A lone aspartate sat in a loop of the binding site, the only acidic residue on a surface where several arginines accompanied a nonpolar patch of leucine, alanine and phenylalanine. It belonged to the target, the 50S ribosomal protein L7ae from Tumebacillus, for which a 75-residue minibinder was varied one swap at a time. All structures and effects on binding were computed predictions, and none was measured.

Target sequence: MNDGRIYNLLGLAMRAGALTAGNDACMSSVRSGKAALAVIASDTGGNAKKKYADKCKHYGVPLVELGTKDSLGHAVGKAQNAILVLTDRGFAHRILQLTGENIGGEAH

Starting binder: MSKEELIKKLKELIEEYKDKSEYAEFYLNPDGTLMYKSKKTGKSFEVIEMPVSELSLEDLIEIYEMVKSILEGNQ

Modelled complex:
């Protein structure tokens, strides 16, 4: 239930045109200043995680690690997806808020 | 807090930001369905496929908090 809040928000963001998916498009958004938040799947390879961590740090883009390629893909209508970028500050703000609520502590 | 009070708060929140939000617009259809209008695509779509009065209190709280966070985060 609580895990679904972030995924529902990702789906809404995709429909709203506030979300970019795919490696090239996401990297371009981070480098151009359009990215408000980057989201990377936990099962993404270490080299890719390092690359996005370095670029996000360089360009001042928050980066959160959550979900899997399967779950992130499903949220945006794909089989798999390793990286997403939120380009709308409101959607990014809510996702950051939810990750900061320590959702694991509410598991019942 | 009752669902009726929370729906009232949601309506007030939407009205408060109606003229302030240039990036996203939330509104209620006459049947009570919460809509989102994308500034990027110009399209409107249902946030949830039912009137907000039909949500559980728990789900309505989550919808309210989502709308509030999105609108405030775009200030």
């Amino acid at each position: 239930m609580n895990d679904g809040r972030i995924y529902n928000l990702l789906g809404l963001a995709m429909r709203a045109g506030a979300l970019t998916a795919g490696n090239d498009a996401c990297m371009s958004s981070v480098r151009s200043g359009k990215a408000a938040l980057a989201v990377i799947a936990s099962d993404t390879g270490g080299n890719a995680k390092k690359k996005y961590a370095d670029k996000c740090k360089h360009y001042g883009v928050p980066l959160v690690e959550l979900g899997t390629k399967d779950s992130l893909g499903h949220a945006v209508g794909k089989a798999q997806n390793a990286i997403l970028v939120l380009t709308d500050r409101g959607f990014a703000h809510r996702i950051l808020q939810l990750t900061g609520e320590n959702i694991g502590g509410e598991a019942h | 807090m009752s669902k009726e009070e929370l729906i009232k708060k949601l309506k007030e929140l939407i009205e408060e930001y109606k003229d302030k939000s240039e990036y996203a617009e939330f509104y209620l259809n006459p049947d009570g369905t919460l809509m989102y209008k994308s500034k990027k695509t110009g399209k409107s779509f249902e946030v949830i496929e039912m009137p907000v009065s039909e949500l559980s209190l728990e789900d309505l709280i989550e919808i309210y908090e989502m709308v509030k966070s999105i609108l405030e985060g775009n200030q």

The E65S mutant, modelled in complex with the target, seemed no different as a binder from the starting design. The glutamate, in the binder's second helix, had only grazed target R94, and serine did the same. The opposite charges had apparently not formed a useful pair, and E65 stayed.

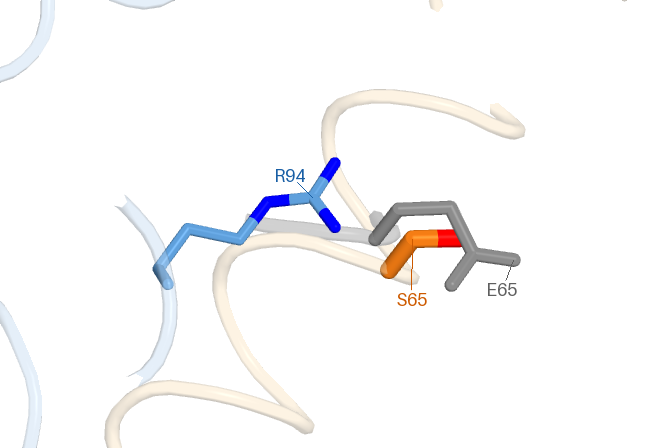
E65S beside target R94, with the old side chain in gray, the new one in orange and the target's residues in blue. Each close-up shows one of several predicted models, with close polar atoms joined by dashes; a bond that most other predictions lack is treated as absent in the text.

With I70G, the binder was predicted to bind the target less readily. The isoleucine, also in the second helix, had rested against target G90 and F91, and without it the complex could not be placed reliably. Lost nonpolar surface or a helix loosened by glycine could each account for this, and I70 was kept.

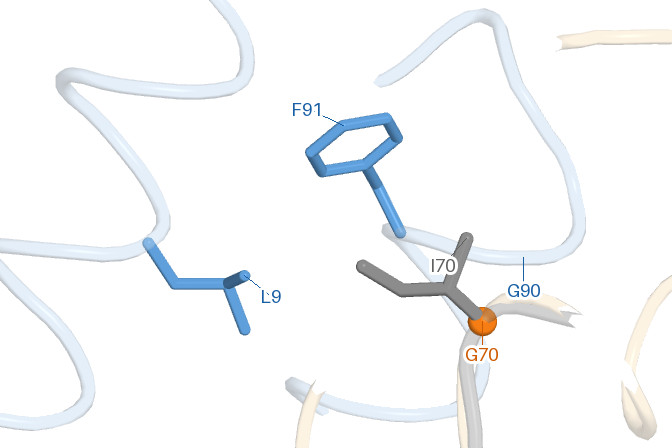
I70G laid onto the earlier design's pose, with target L9, G90 and F91.

Under P51G, computed affinity held at the starting level. Neither proline nor glycine made lasting contact with the target from this binder loop, and the swap was dropped.

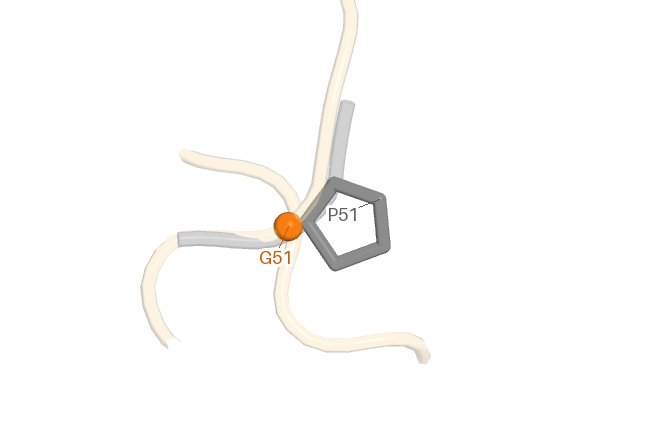
P51G, with no target residue close enough to be drawn.

According to the model, M66K likely diminished binding. From the second helix, methionine had lain against target L9 and L12, whereas the lysine mutant gave no trustworthy arrangement. A charge is costly to bury among leucines, which probably explained the loss. The starting design remained the best so far.

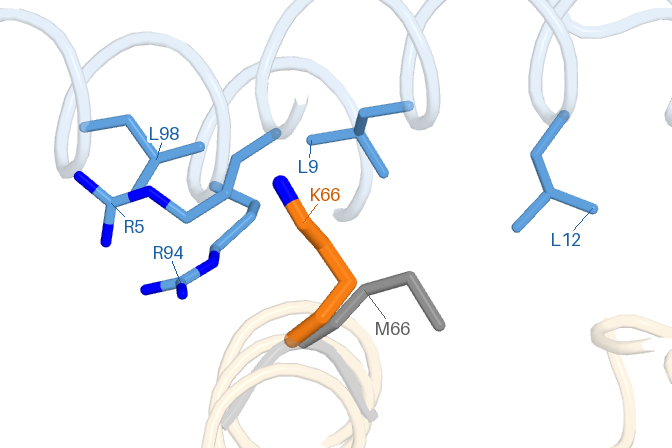
M66K laid onto the earlier design's pose, with target R5, L9, L12, R94 and L98.

The binder bearing N74Y was predicted to engage the target far more tightly than the starting design. Near the end of the second helix, asparagine had formed hydrogen bonds to target D88 and the backbone of G90. Tyrosine kept a bond to D88 and also lay against D88, R89 and G90. This broader contact presumably outweighed losing both the G90 bond and one between binder S38 and the backbone of target A16. The mutant became the best design so far.

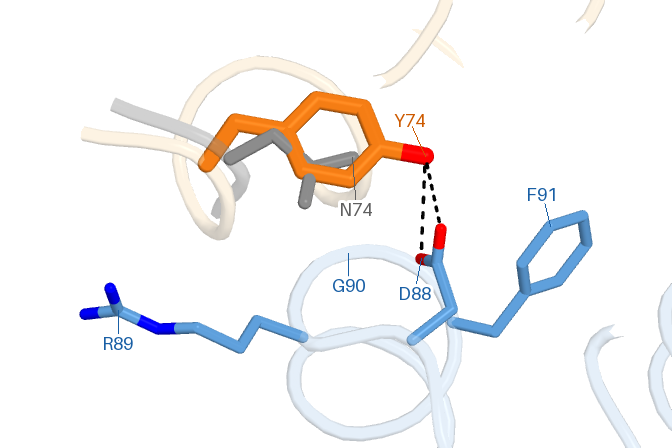
N74Y with target D88, R89, G90 and F91.

Added to that design and modelled with the target, Y36L seemed to give a stronger binder. In the second strand, tyrosine had touched target A16 and F91, while leucine reached only A16. Elsewhere, binder S21 gained a hydrogen bond to target D88 and binder Y23 settled against target A18 and T87, although binder E62 lost a salt bridge to target R5. The smaller side chain may have let the loop carrying S21 and Y23 approach the target. Y36L was carried forward with N74Y.

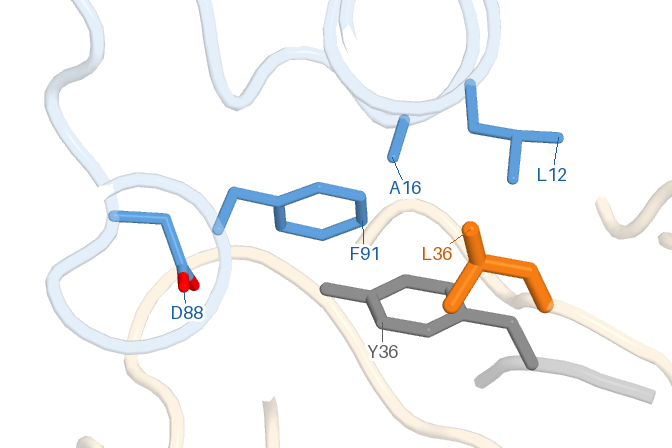
Y36L with target L12, A16, D88 and F91.

Given Y74T, the binder was expected to bind less readily than the best design so far. Threonine merely brushed target R89 and G90, lacking both the ring's broad contact and its hydrogen bond to D88. It was probably too short for the position. The salt bridge from binder E62 to target R5 returned without making up the difference, so Y74 stayed.

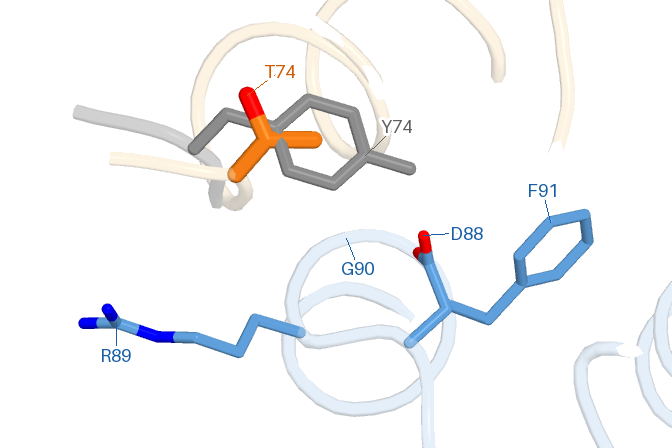
Y74T with target D88, R89, G90 and F91.

For F45P, predicted affinity fell far below that of the best design so far. Phenylalanine in the third strand had covered target L12, R15 and A16. Proline held no persistent contact, and the binder sat differently on the target. Because proline lacks the backbone amide hydrogen used in strand pairing, the swap may have disturbed the sheet as well as removing the ring. It was discarded.

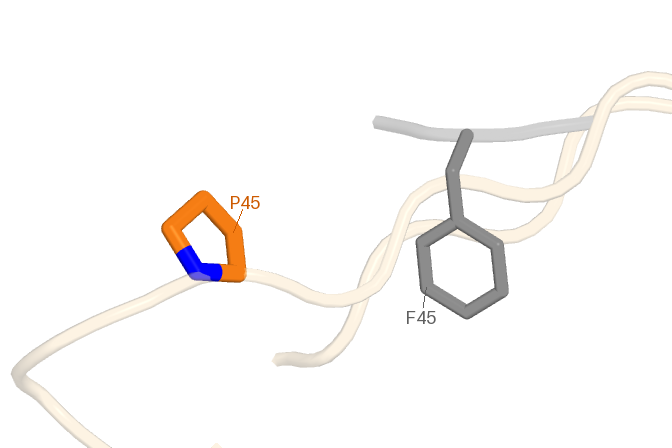
F45P with the old binder laid onto the new pose and no target residue close enough to be drawn.

By the model's account, Y23K likely had little effect on binding. Lysine in this binder loop lay against target A18, T87 and D88, as tyrosine had, and its backbone formed a hydrogen bond to D88. Binder S21 lost its own bond to that aspartate, while binder E22 met target R89 and bonded to its backbone but came near the like charge of D88. Gains and losses seemed to cancel, and Y23 was retained.

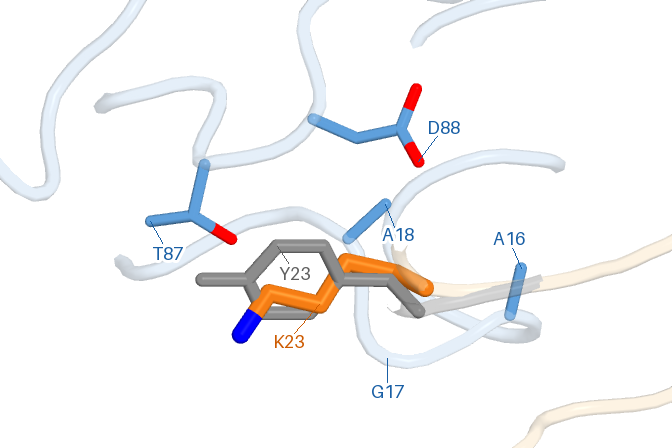
Y23K with target A16, G17, A18, T87 and D88.

The binder bearing A24V was computed to hold the target about as tightly as the best design so far. Alanine in the first strand had skimmed target A16, D88 and F91, and valine made fuller contact with F91. The added nonpolar bulk was tolerated without evident benefit and was not adopted.

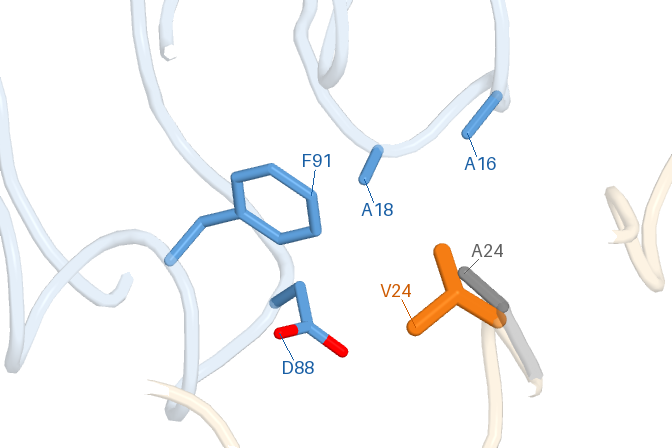
A24V with target A16, A18, D88 and F91.

In the modelled complex, the F45L mutant appeared to be a far weaker binder. Of the ring's partners, target L12, R15 and A16, leucine retained only R15. Binder L36 picked up contact with target L12, and binder S21 lost its bond to target D88. Hydrophobic character alone seemed insufficient here, suggesting that the reach and flat face of phenylalanine mattered. F45 was kept.

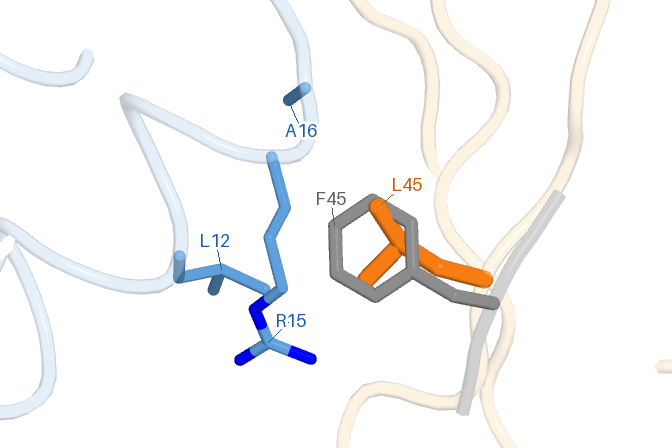
F45L with target L12, R15 and A16.

With E46Q, the binder was predicted to bind much as before. This third-strand position made only glancing contact with target R15, whether as glutamate or as glutamine. Its negative charge therefore seemed to contribute little, and the swap was set aside.

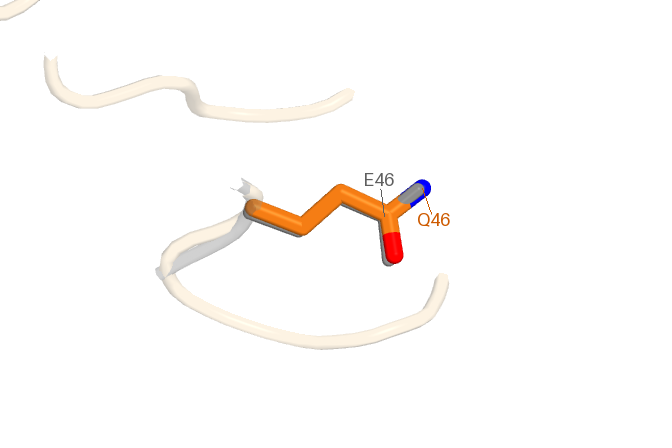
E46Q, with no target residue close enough to be drawn.

Computed affinity after E62D stayed level with the best design so far. Glutamate in the second helix had leaned on target R5, and the shorter aspartate made no lasting contact. That interaction appeared dispensable, though with nothing gained E62 remained.

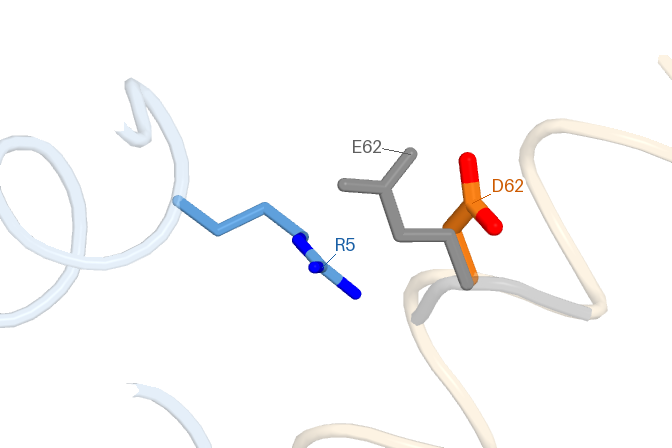
E62D with target R5.

The model indicated that the reversion Y74N likely weakened binding. Asparagine again bonded to target D88 and the backbone of G90, and binder E62 regained its salt bridge to target R5. However, the ring's contact along target D88, R89 and G90 was gone, and binder I70 no longer lay against target R94. Polar bonds seemed an incomplete substitute for that packing, and tyrosine was retained.

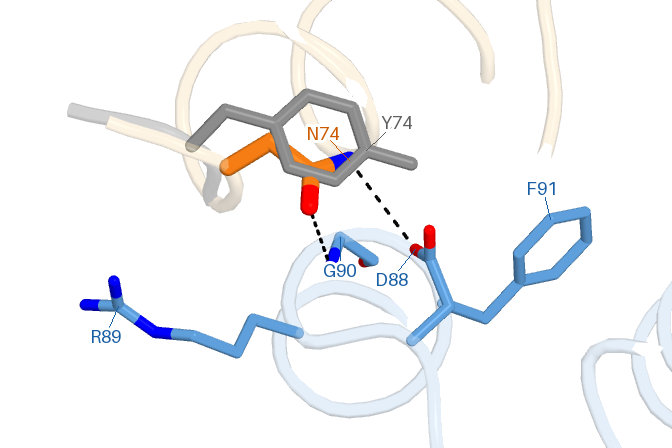
Y74N with target D88, R89, G90 and F91.

The binder bearing F45T was predicted to engage the target less tightly than the best design so far. Threonine replaced the ring's contacts at target L12, R15 and A16 with a hydrogen bond to R15, while binder L36 reached target L12. That bond, or threonine's preference for strands, might explain why the loss was smaller than with leucine or proline. F45 again stayed.

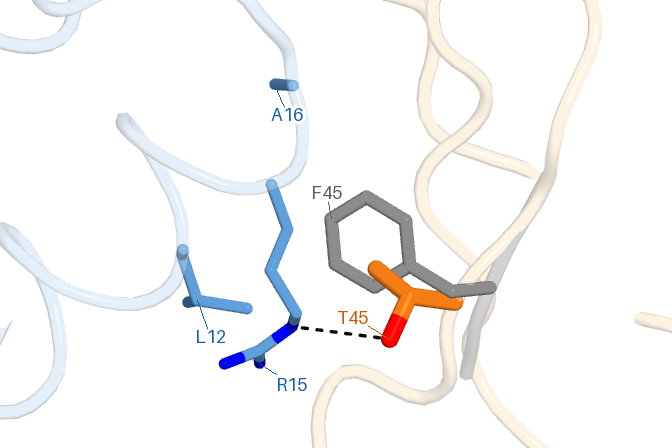
F45T with target L12, R15 and A16.

Modelled with the target, the S21Y mutant seemed neither stronger nor weaker. The loop serine's hydrogen bond to target D88 disappeared, and tyrosine found no stable partner. Binder E22 may have compensated by lying against target R89 and bonding to its backbone, despite approaching the negative charge of D88. The swap was not kept.

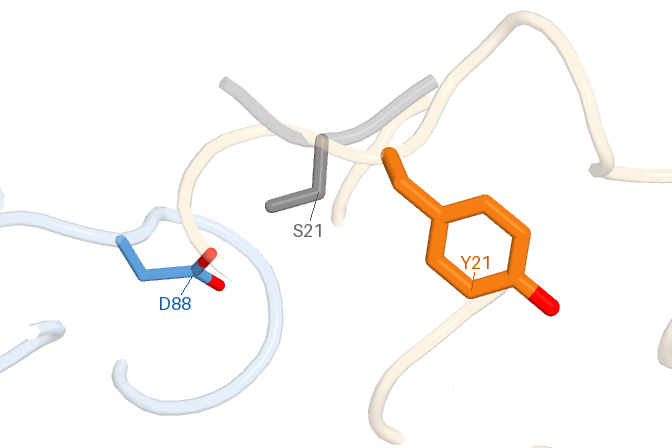
S21Y with target D88.

Carrying E65F, the binder was expected to bind about as readily as before. Phenylalanine only skirted target R94, just as glutamate did. Since acidic, small polar and aromatic residues had fared alike, this helix position probably lay outside the working interface, and it was left unchanged.

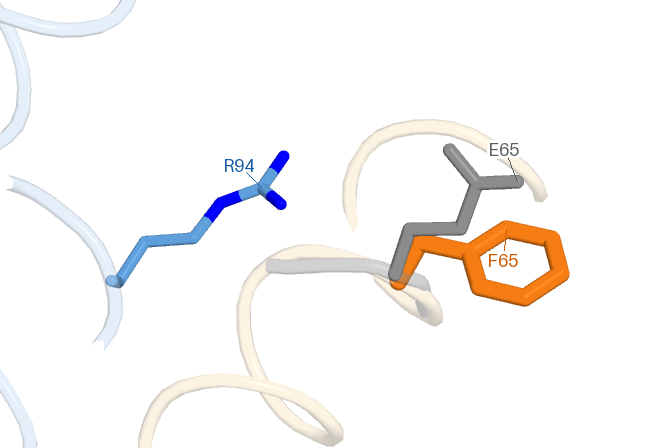
E65F with target R94.

Under A24E, predicted affinity dropped below that of the best design so far. Where alanine had lightly touched target A16, D88 and F91, glutamate pressed against F91 and brought its charge close to D88. Binder S21 lost its bond to that aspartate, and binder Y23 lost contact with target A18 and T87. As valine had been tolerated, charge repulsion was a plausible cause, though glutamate's greater length could have contributed. A24 was retained.

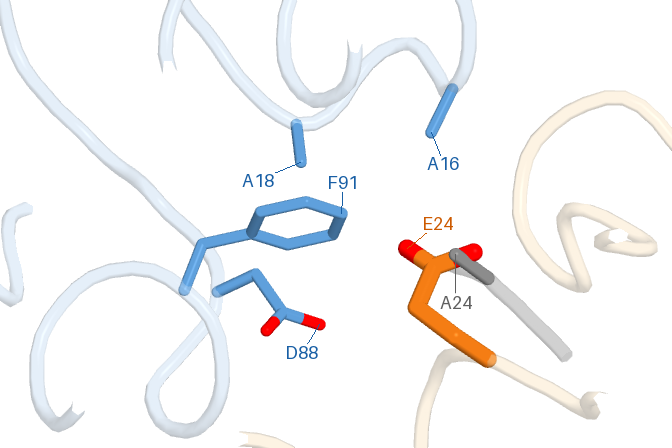
A24E with target A16, A18, D88 and F91.

From the prediction, E46D likely left binding unchanged. Shortening the third-strand glutamate removed its faint contact with target R15 at no apparent cost, in agreement with the glutamine mutant. The swap was not carried forward.

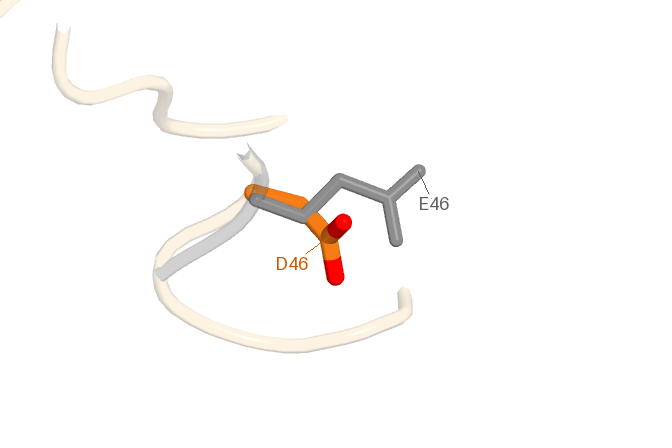
E46D, with no target residue close enough to be drawn.

The best design overall was Y36L+N74Y, which was predicted to bind far better than the starting design and had a confidently modelled interface.

Final binder: MSKEELIKKLKELIEEYKDKSEYAEFYLNPDGTLMLKSKKTGKSFEVIEMPVSELSLEDLIEIYEMVKSILEGYQ

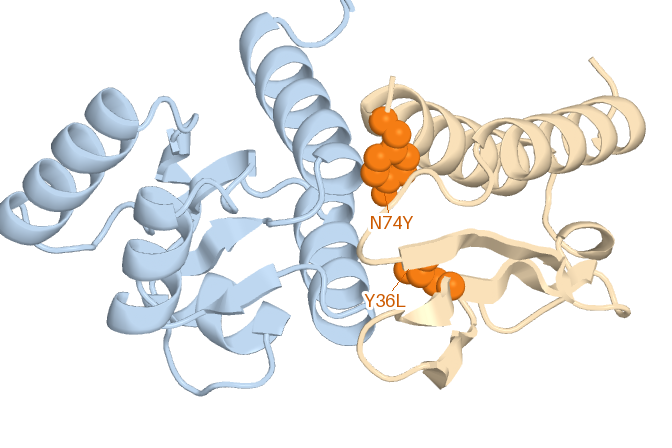
The whole final complex, with the target in pale blue, the binder in pale orange and the side chains changed by Y36L+N74Y as orange spheres.

Taken together, the predictions favored a binder that covered the target's nonpolar surface with well-fitted side chains. Binder position 45 did best with phenylalanine across target L12, R15 and A16, and position 74 with a tyrosine that both bonded to target D88 and lay along D88, R89 and G90. The second helix also appeared to need nonpolar residues at 66 and 70, with methionine against target L9 and L12 and isoleucine against target L9, G90, F91 and R94. At binder position 36, leucine was preferred to tyrosine, possibly because it left room for a binder loop to close on the target.

Binder positions 21, 23, 46, 51, 62 and 65 tolerated the swaps tried, and pairing acids with the target's arginines showed little sign of helping. The predictions argued against giving up either ring at 45 or 74, placing lysine at 66 or glycine at 70, and replacing the small nonpolar residue at 24 with an acid beside the target's D88.